# Recognizing a helix and a strand: a nanobody against a UPF0102 protein

The site on UPF0102 protein F2799_07665, from an Actinomycetes bacterium, poses a problem of mixed chemistry. A helix, a strand and a loop present nonpolar side chains, arginines and backbone groups close together, and a binder must accommodate them all. Every structure and binding change described here is a computed prediction, not a measurement.

Target: MHRRAKLGQAGEDFALKHYETAGYSLVAQNARTRLGELDLIVTRPGVLVFVEVRTRRAGSSNPLESIDRRKALQVRRTAGQWLAANTTPSGISELRIDAVGITVDSSGHLASLECLEGAL

Starting nanobody: QVQLVESGGGLVQAGGSLTLSCVASGRNLRSRIVGWFRQAPGKEREFVAAIIWLLEYPNYADSVKGRFTISRDDAKNTVYLQMNSLKPEETAVYYCAAQKYPGSMDRLEDYDYWGQGTQVTVSS

The predicted pose of the binder on its target:
């Protein structure tokens, strides 16, 4: 397995744990659509959240530094396609797109997590 | 909970263009699906286009795809329908509608809030 793939998976697992601790449940991880892939989809009563996860090694660039307007639109459109094609949990009255930046130390442990709710 | 006011209808020649506006107000507006339907005399109300507001994700009826564009402006709480290359058979009352909870974008039954409609007349 490629080291970047293991780093990305670790970051997504840390992000998922963050949301689970905050009372969310997993809907999908690495969900594929015609327009691209969504890293994480989580829910709690009344709320559905699409999550873009960016992971770097500790000491490198800020994981969230590179999210530009074009990427944000891509994530929004991919989330829209997923929502149109899938059964949503009942009673959802609020949609949100979050960005989560994760850094991982040399031992593979979480070094930092920054969550920007509704950033995208 | 959601109120919708359409404008921009009128008389236009076949092949022409027209932009409809729907000013929306209410709670959780950004999490809503908002759409346009139309009803020609003697016909049932039919789907034209819709958008998932937050996600800027549009969907179109096959008959209008490539000619109509739905968009929204967060700052103005407004959804637009740009209609190009209009045909006489597109003469109808156009209604703005919104869903209370996300459902199918093209199903009439999934829309809970409706505007009063705006007349579009396309002459040959």
């Amino acid at each position: 397995m490629h080291r970047r793939a293991k780093l990305g998976q670790a970051g997504e697992d840390f992000a998922l744990k963050h949301y689970e601790t905050a009372g969310y449940s997993l809907v999908a991880q690495n969900a594929r659509t015609r327009l691209g892939e969504l890293d994480l989809i989580v829910t709690r009563p009344g709320v559905l959240v699409f999550v873009e996860v960016r992971t770097r090694r500790a000491g490198s660039s800020n994981p969230l530094e590179s999210i530009d307007r074009r990427k944000a639109l891509q994530v929004r459109r991919t989330a829209g396609q997923w929502l149109a094609a899938n059964t949503t949990p009942s009673g959802i009255s609020e949609l949100r797109i979050d960005a989560v930046g994760i850094t991982v130390d040399s031992s593979g442990h979480l070094a930092s997590l920054e969550c920007l709710e509704g950033a995208l | 909970q959601v109120q919708l006011v359409e404008s921009g209808g009128g008389l236009v020649q076949a092949g022409g263009s027209l932009t409809l506006s729907c000013v929306a107000s209410g709670r959780n507006l950004r999490s809503r699906i908002v759409g346009w339907f139309r009803q020609a005399p003697g016909k049932e109300r039919e789907f034209v286009a819709a958008i998932i507001w937050l996600l800027e994700y549009p969907n179109y009826a096959d008959s209008v795809k490539g000619r109509f564009t739905i968009s929204r402006d967060d700052a103005k709480n407004t959804v637009y329908l740009q209609m190009n290359s209009l045909k006489p058979e597109e003469t109808a009352v156009y209604y703005c509608a919104a869903q209370k909870y996300p459902g199918s974008m093209d199903r009439l039954e999934d829309y809970d809030y409706w505007g009063q409609g705006t007349q579009v007349t396309v002459s040959s």

Numbering is sequential along each chain and follows no antibody scheme. Initially, binder residues I52 and L54 through Y57 in CDR2 span the helix and strand, S31 in CDR1 meets the strand, and Y101 in CDR3 meets the loop. Each mutant is made from, and compared with, the reference: the best design so far.

## 1. Y101H

Binder Y101 rests against target G91 and S93. The Y101H mutant gains greatly in predicted affinity and becomes the reference. Histidine contacts target G91 and I92 and hydrogen-bonds to the I92 backbone. Binder P102 now reaches target L83 and I92, and binder I52 reaches target G80. The smaller ring probably lets CDR3 settle closer.

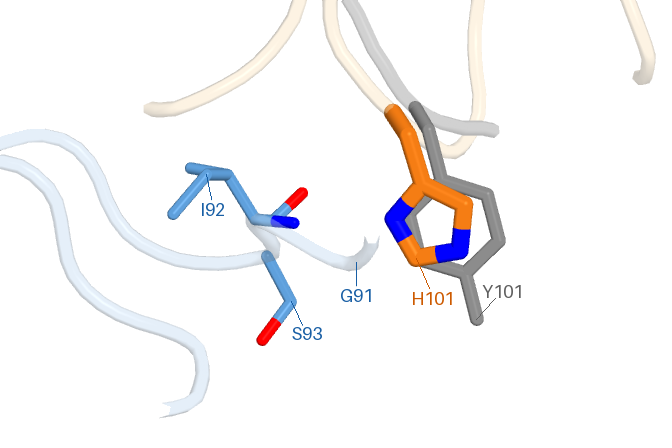
Y101H beside target G91, I92 and S93, with the old side chain gray, the new one orange and target residues blue. Each close-up shows one of several predicted models, with close polar atoms joined by dashes; the text counts only contacts that most of the models share.

## 2. I52R

Binder I52 lies against target G80 and L83. Modelling I52R suggests far poorer binding. No reliable arrangement of the complex emerges, plausibly because a long, charged side chain suits this nonpolar patch badly.

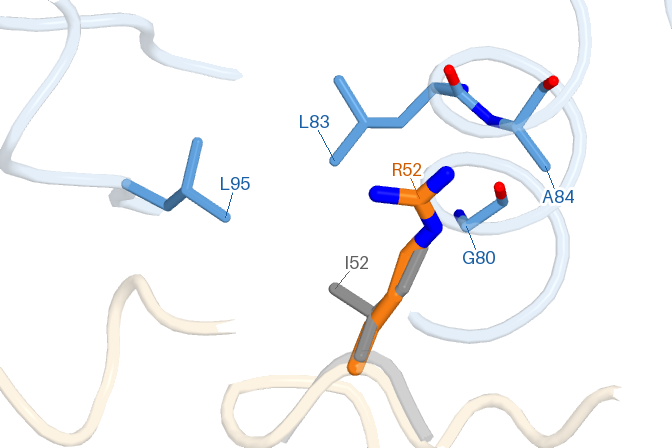
I52R laid onto the reference pose, near target G80, L83, A84 and L95.

## 3. S31Y

Binder S31 touches target E94 and L95 and hydrogen-bonds to the L95 backbone. Consider S31Y, which is predicted to worsen binding sharply. Its placement is uncertain, but tyrosine is probably too large to keep serine's close approach to the strand.

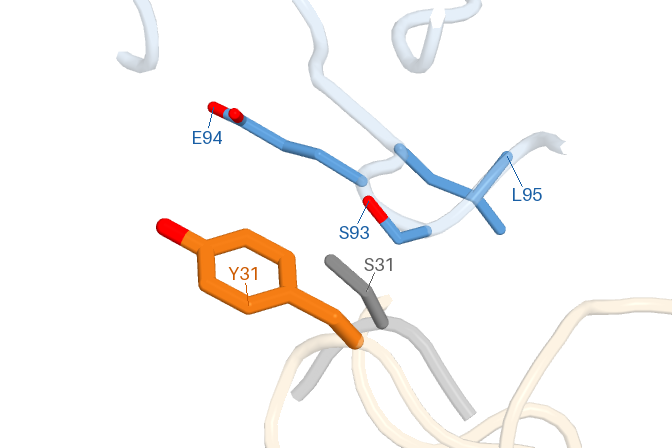
S31Y beside target S93, E94 and L95.

## 4. L54R

Binder L54 leans on target L95 and R96. The L54R mutant seems, by prediction, to bind far less strongly than the reference. Its contacts cannot be assigned with confidence. Lost nonpolar packing and a positive charge near target R96 may both contribute.

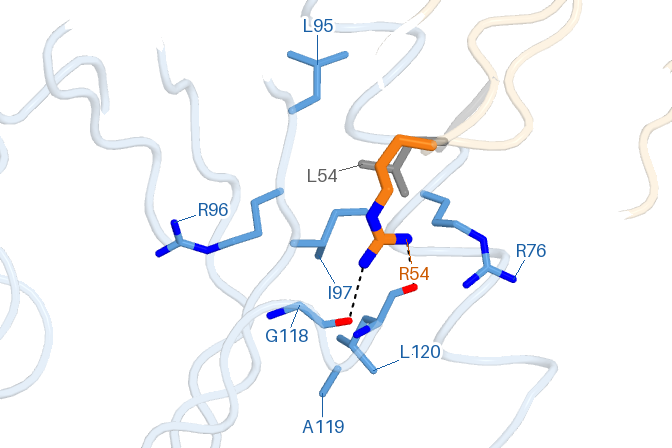
L54R among target residues including R76, L95, R96 and I97.

## 5. M105I

Binder M105, in CDR3, only grazes target A84. M105I makes the modelled binding much worse. Isoleucine grazes the same residue, but binder I52, H101 and P102 lose contact with target G80, I92 and L83, respectively. The direct contact does not explain the loss; branching near the backbone may reshape CDR3.

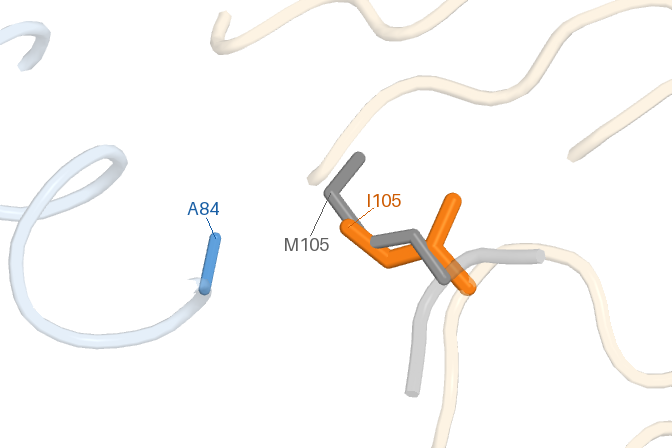
M105I beside target A84.

## 6. P102W

Binder P102, in CDR3, sits against target L83 and I92. In the prediction, P102W appears to impair binding severely. Tryptophan keeps both contacts, adds target L95 and forms a backbone hydrogen bond with target I92. However, binder I52 loses target G80 and L83, and binder S31 loses its packing against target L95. The bulky ring may displace its neighbors.

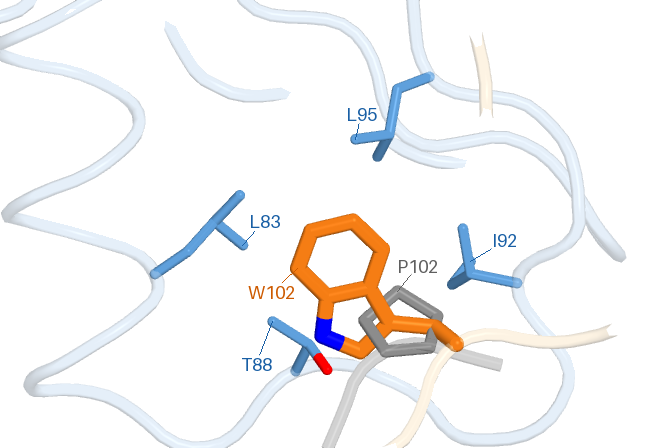
P102W beside target L83, T88, I92 and L95.

## 7. L54D

Binder L54 contacts the target strand at L95 and R96. The L54D mutant loses much of its predicted affinity and has no dependable pose. Any attraction to target R96 apparently fails to repay the loss of leucine's nonpolar surface.

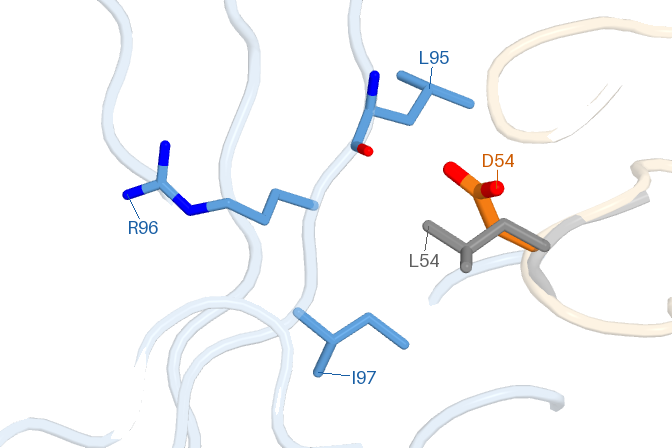
L54D laid onto the reference pose, near target L95, R96 and I97.

## 8. Y57I

Binder Y57 covers R77, G80, Q81 and A84 on the target helix. Modelling Y57I suggests much poorer binding. The geometry is left unresolved, but a branched side chain probably cannot replace a flat ring over the shallow surface at target G80.

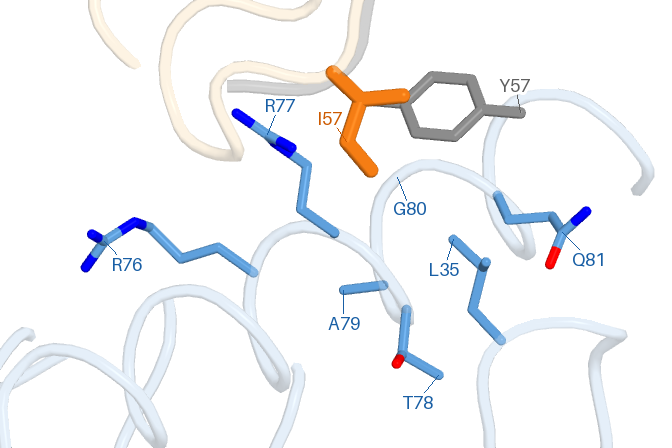
Y57I laid onto the reference pose, near target L35 and R76 through Q81.

## 9. P102I

Binder P102 touches target L83 and I92. Consider P102I, which is predicted to improve binding greatly; it joins Y101H in the reference. Isoleucine keeps both contacts, adds target L95 and forms a backbone hydrogen bond with target I92. Binder H101 gives up its own bond to that residue and gains target S93. Unlike proline, isoleucine has a backbone NH to donate. So does tryptophan, so the advantage probably also depends on fitting without dislodging binder I52.

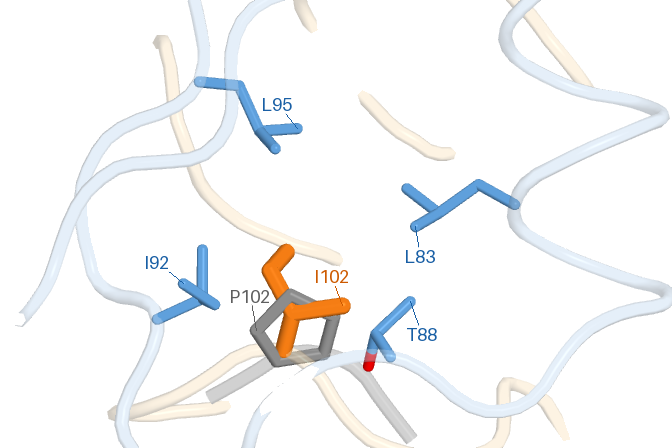
P102I beside target L83, T88, I92 and L95.

## 10. I102H

Binder I102 nestles among target L83, I92 and L95. The I102H mutant seems, as modelled, to bind far less strongly than the reference. Histidine retains the backbone bond and contacts with target I92 and L95, but loses target L83. A polar ring likely matches this hydrophobic cluster poorly, despite a new hydrogen bond between binder Y57 and target Q81.

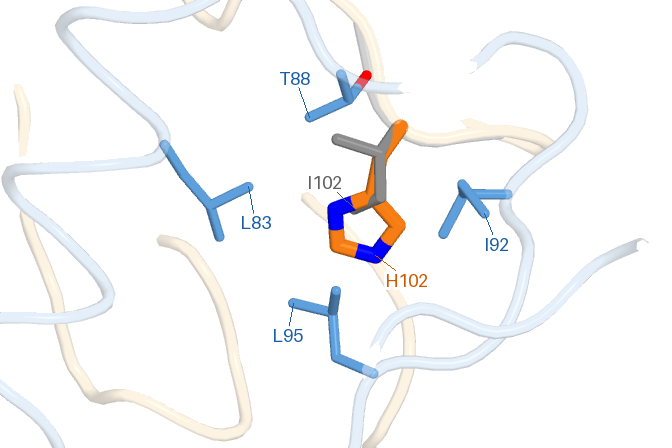
I102H beside target L83, T88, I92 and L95.

## 11. L54D alongside I102

Binder L54 still meets target L95 and R96 in the current reference. Here L54D makes predicted binding worse. Aspartate only brushes target R76 and L95, binder E56 loses its salt bridge to target R76, and binder I102 loses target L83. The short carboxylate seems unable to supply leucine's packing.

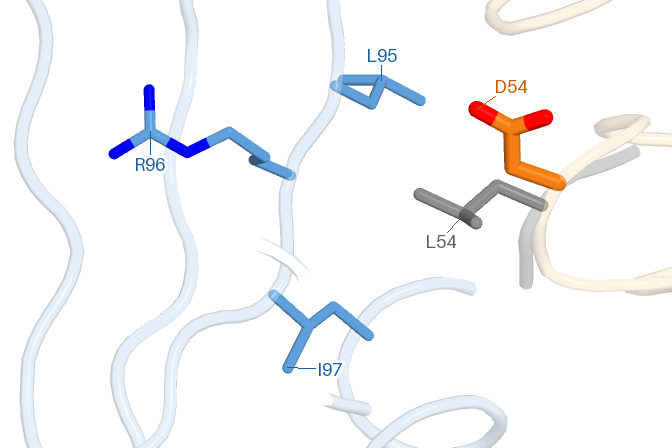
L54D beside target L95, R96 and I97.

## 12. L54E

This mutation puts a longer acid in place of binder L54, which contacts target L95 and R96. L54E appears to impair computed binding. Glutamate scarcely reaches target R76 and L95, and other CDR2 residues lose contacts with target G80 and A84. Extra length brings no rescue, suggesting that charge is the difficulty.

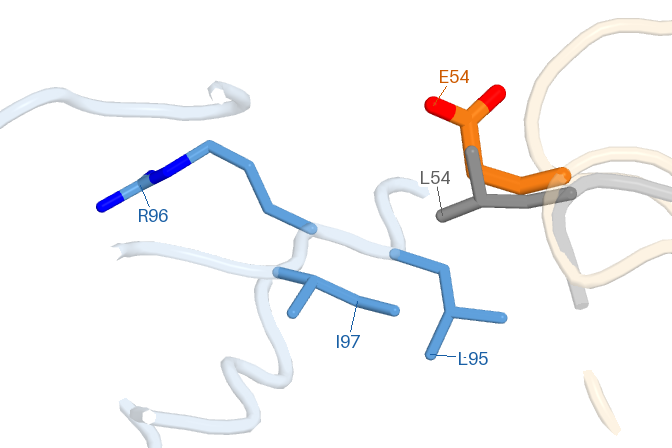
L54E beside target L95, R96 and I97.

## 13. Y57F

Binder Y57 now lies over target G80, Q81 and A84. The Y57F mutant roughly keeps its predicted affinity, and the reference stands. Phenylalanine preserves these contacts, although binder I52 and L55 lose target G80 and binder E56 loses its salt bridge. Taken with Y57I, this suggests that the ring matters more than the hydroxyl.

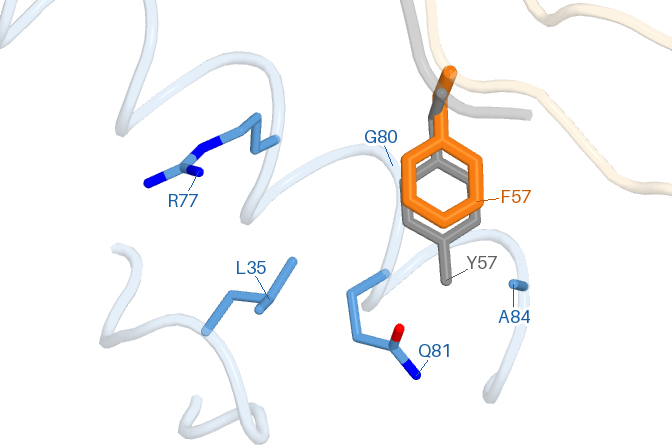
Y57F beside target L35, R77, G80, Q81 and A84.

## 14. L55F

Binder L55 fits against target R76, A79, G80 and I97. Modelling L55F suggests essentially unchanged binding, and it is not kept. Phenylalanine additionally reaches target F50, L83 and L95, while the salt bridge from binder E56 disappears. Gains and losses may cancel.

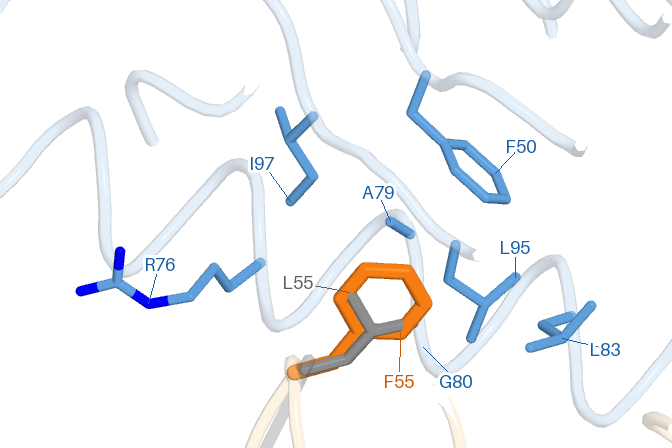
L55F among target F50, R76, A79, G80, L83, L95 and I97.

## 15. L54Y

Binder L54 rests on target L95 and R96. The L54Y mutant is expected to bind about as strongly as the reference, which stays unchanged. Tyrosine adds target R76, I97 and L120 and hydrogen-bonds to the I97 backbone. Meanwhile, binder E56 loses its salt bridge, and binder L55 and I102 lose some packing. An uncharged ring apparently substitutes for leucine, without net benefit.

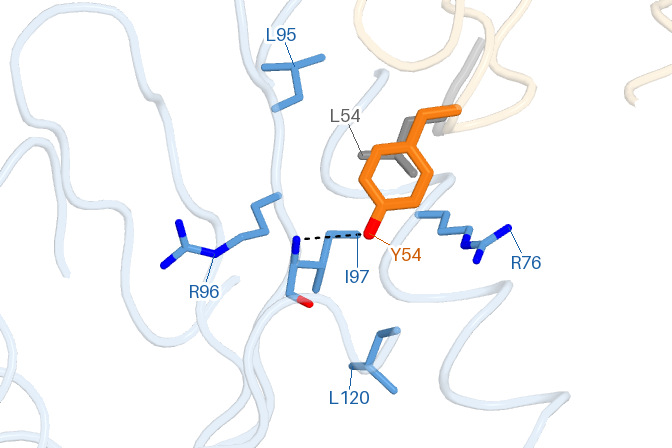
L54Y beside target R76, L95, R96, I97 and L120.

## 16. I52K

Binder I52 faces G80 and L83 on the target helix. I52K makes predicted binding far worse, leaving no trustworthy pose. As with arginine, the likely cost is burying a charge against a nonpolar surface.

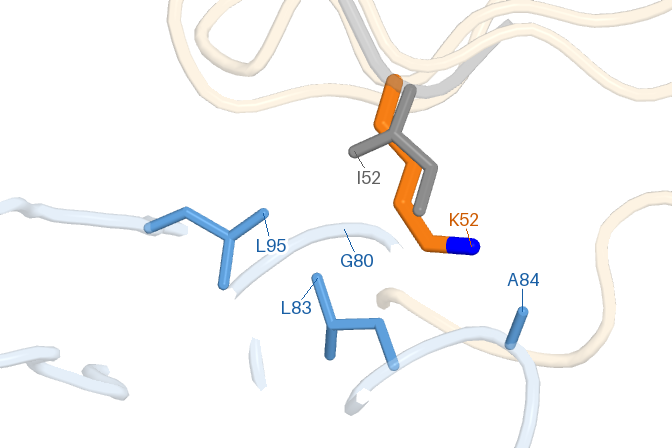
I52K laid onto the reference pose, near target G80, L83, A84 and L95.

## 17. R32L

Binder R32, in CDR1, has no consistent contact with the target. R32L appears to leave predicted binding about the same and is not kept. Leucine likewise finds no steady partner, which probably explains the tolerance. Binder I52 loses target G80 and binder R72 approaches the like-charged target R76, without evident cost.

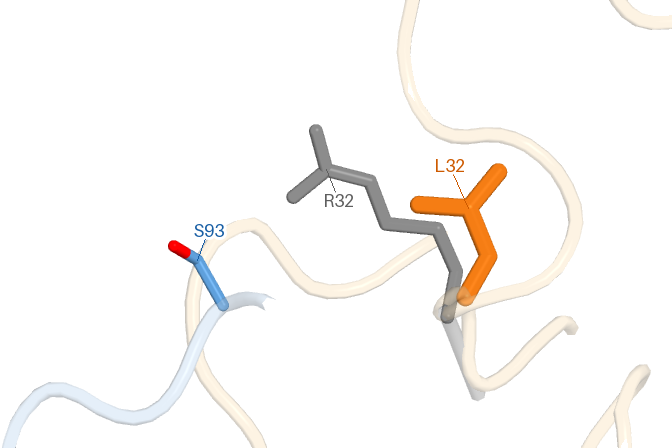
R32L near target S93.

## What this target wants from a binder

The best design carries Y101H and P102I. Its interface is modelled with confidence, and it is predicted to bind far better than the starting nanobody.

Final nanobody: QVQLVESGGGLVQAGGSLTLSCVASGRNLRSRIVGWFRQAPGKEREFVAAIIWLLEYPNYADSVKGRFTISRDDAKNTVYLQMNSLKPEETAVYYCAAQKHIGSMDRLEDYDYWGQGTQVTVSS

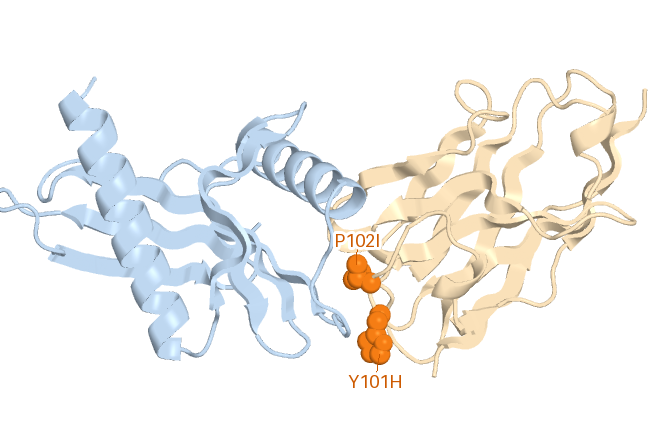
The final complex, with the target pale blue, the binder pale orange and side chains that differ from the start as orange spheres.

In CDR3, the predictions favor histidine over tyrosine at binder position 101. At 102 they favor a medium-sized aliphatic residue that fits among target L83, I92 and L95 and bonds to the I92 backbone. Elsewhere on the binder, they favor small serine at 31, nonpolar isoleucine at 52, leucine or tyrosine at 54, leucine or phenylalanine at 55, and an aromatic ring at 57. The salt bridge from binder E56 to target R76 seems less critical, since several mutants lose it without a net predicted penalty.

The predictions disfavor positive charge at binder position 52 and either charge at 54, despite the target's nearby arginines. They also disfavor tyrosine at 31, tryptophan or histidine at 102, and isoleucine at 57 or 105. Added contacts appear most useful when they leave the neighboring packing intact.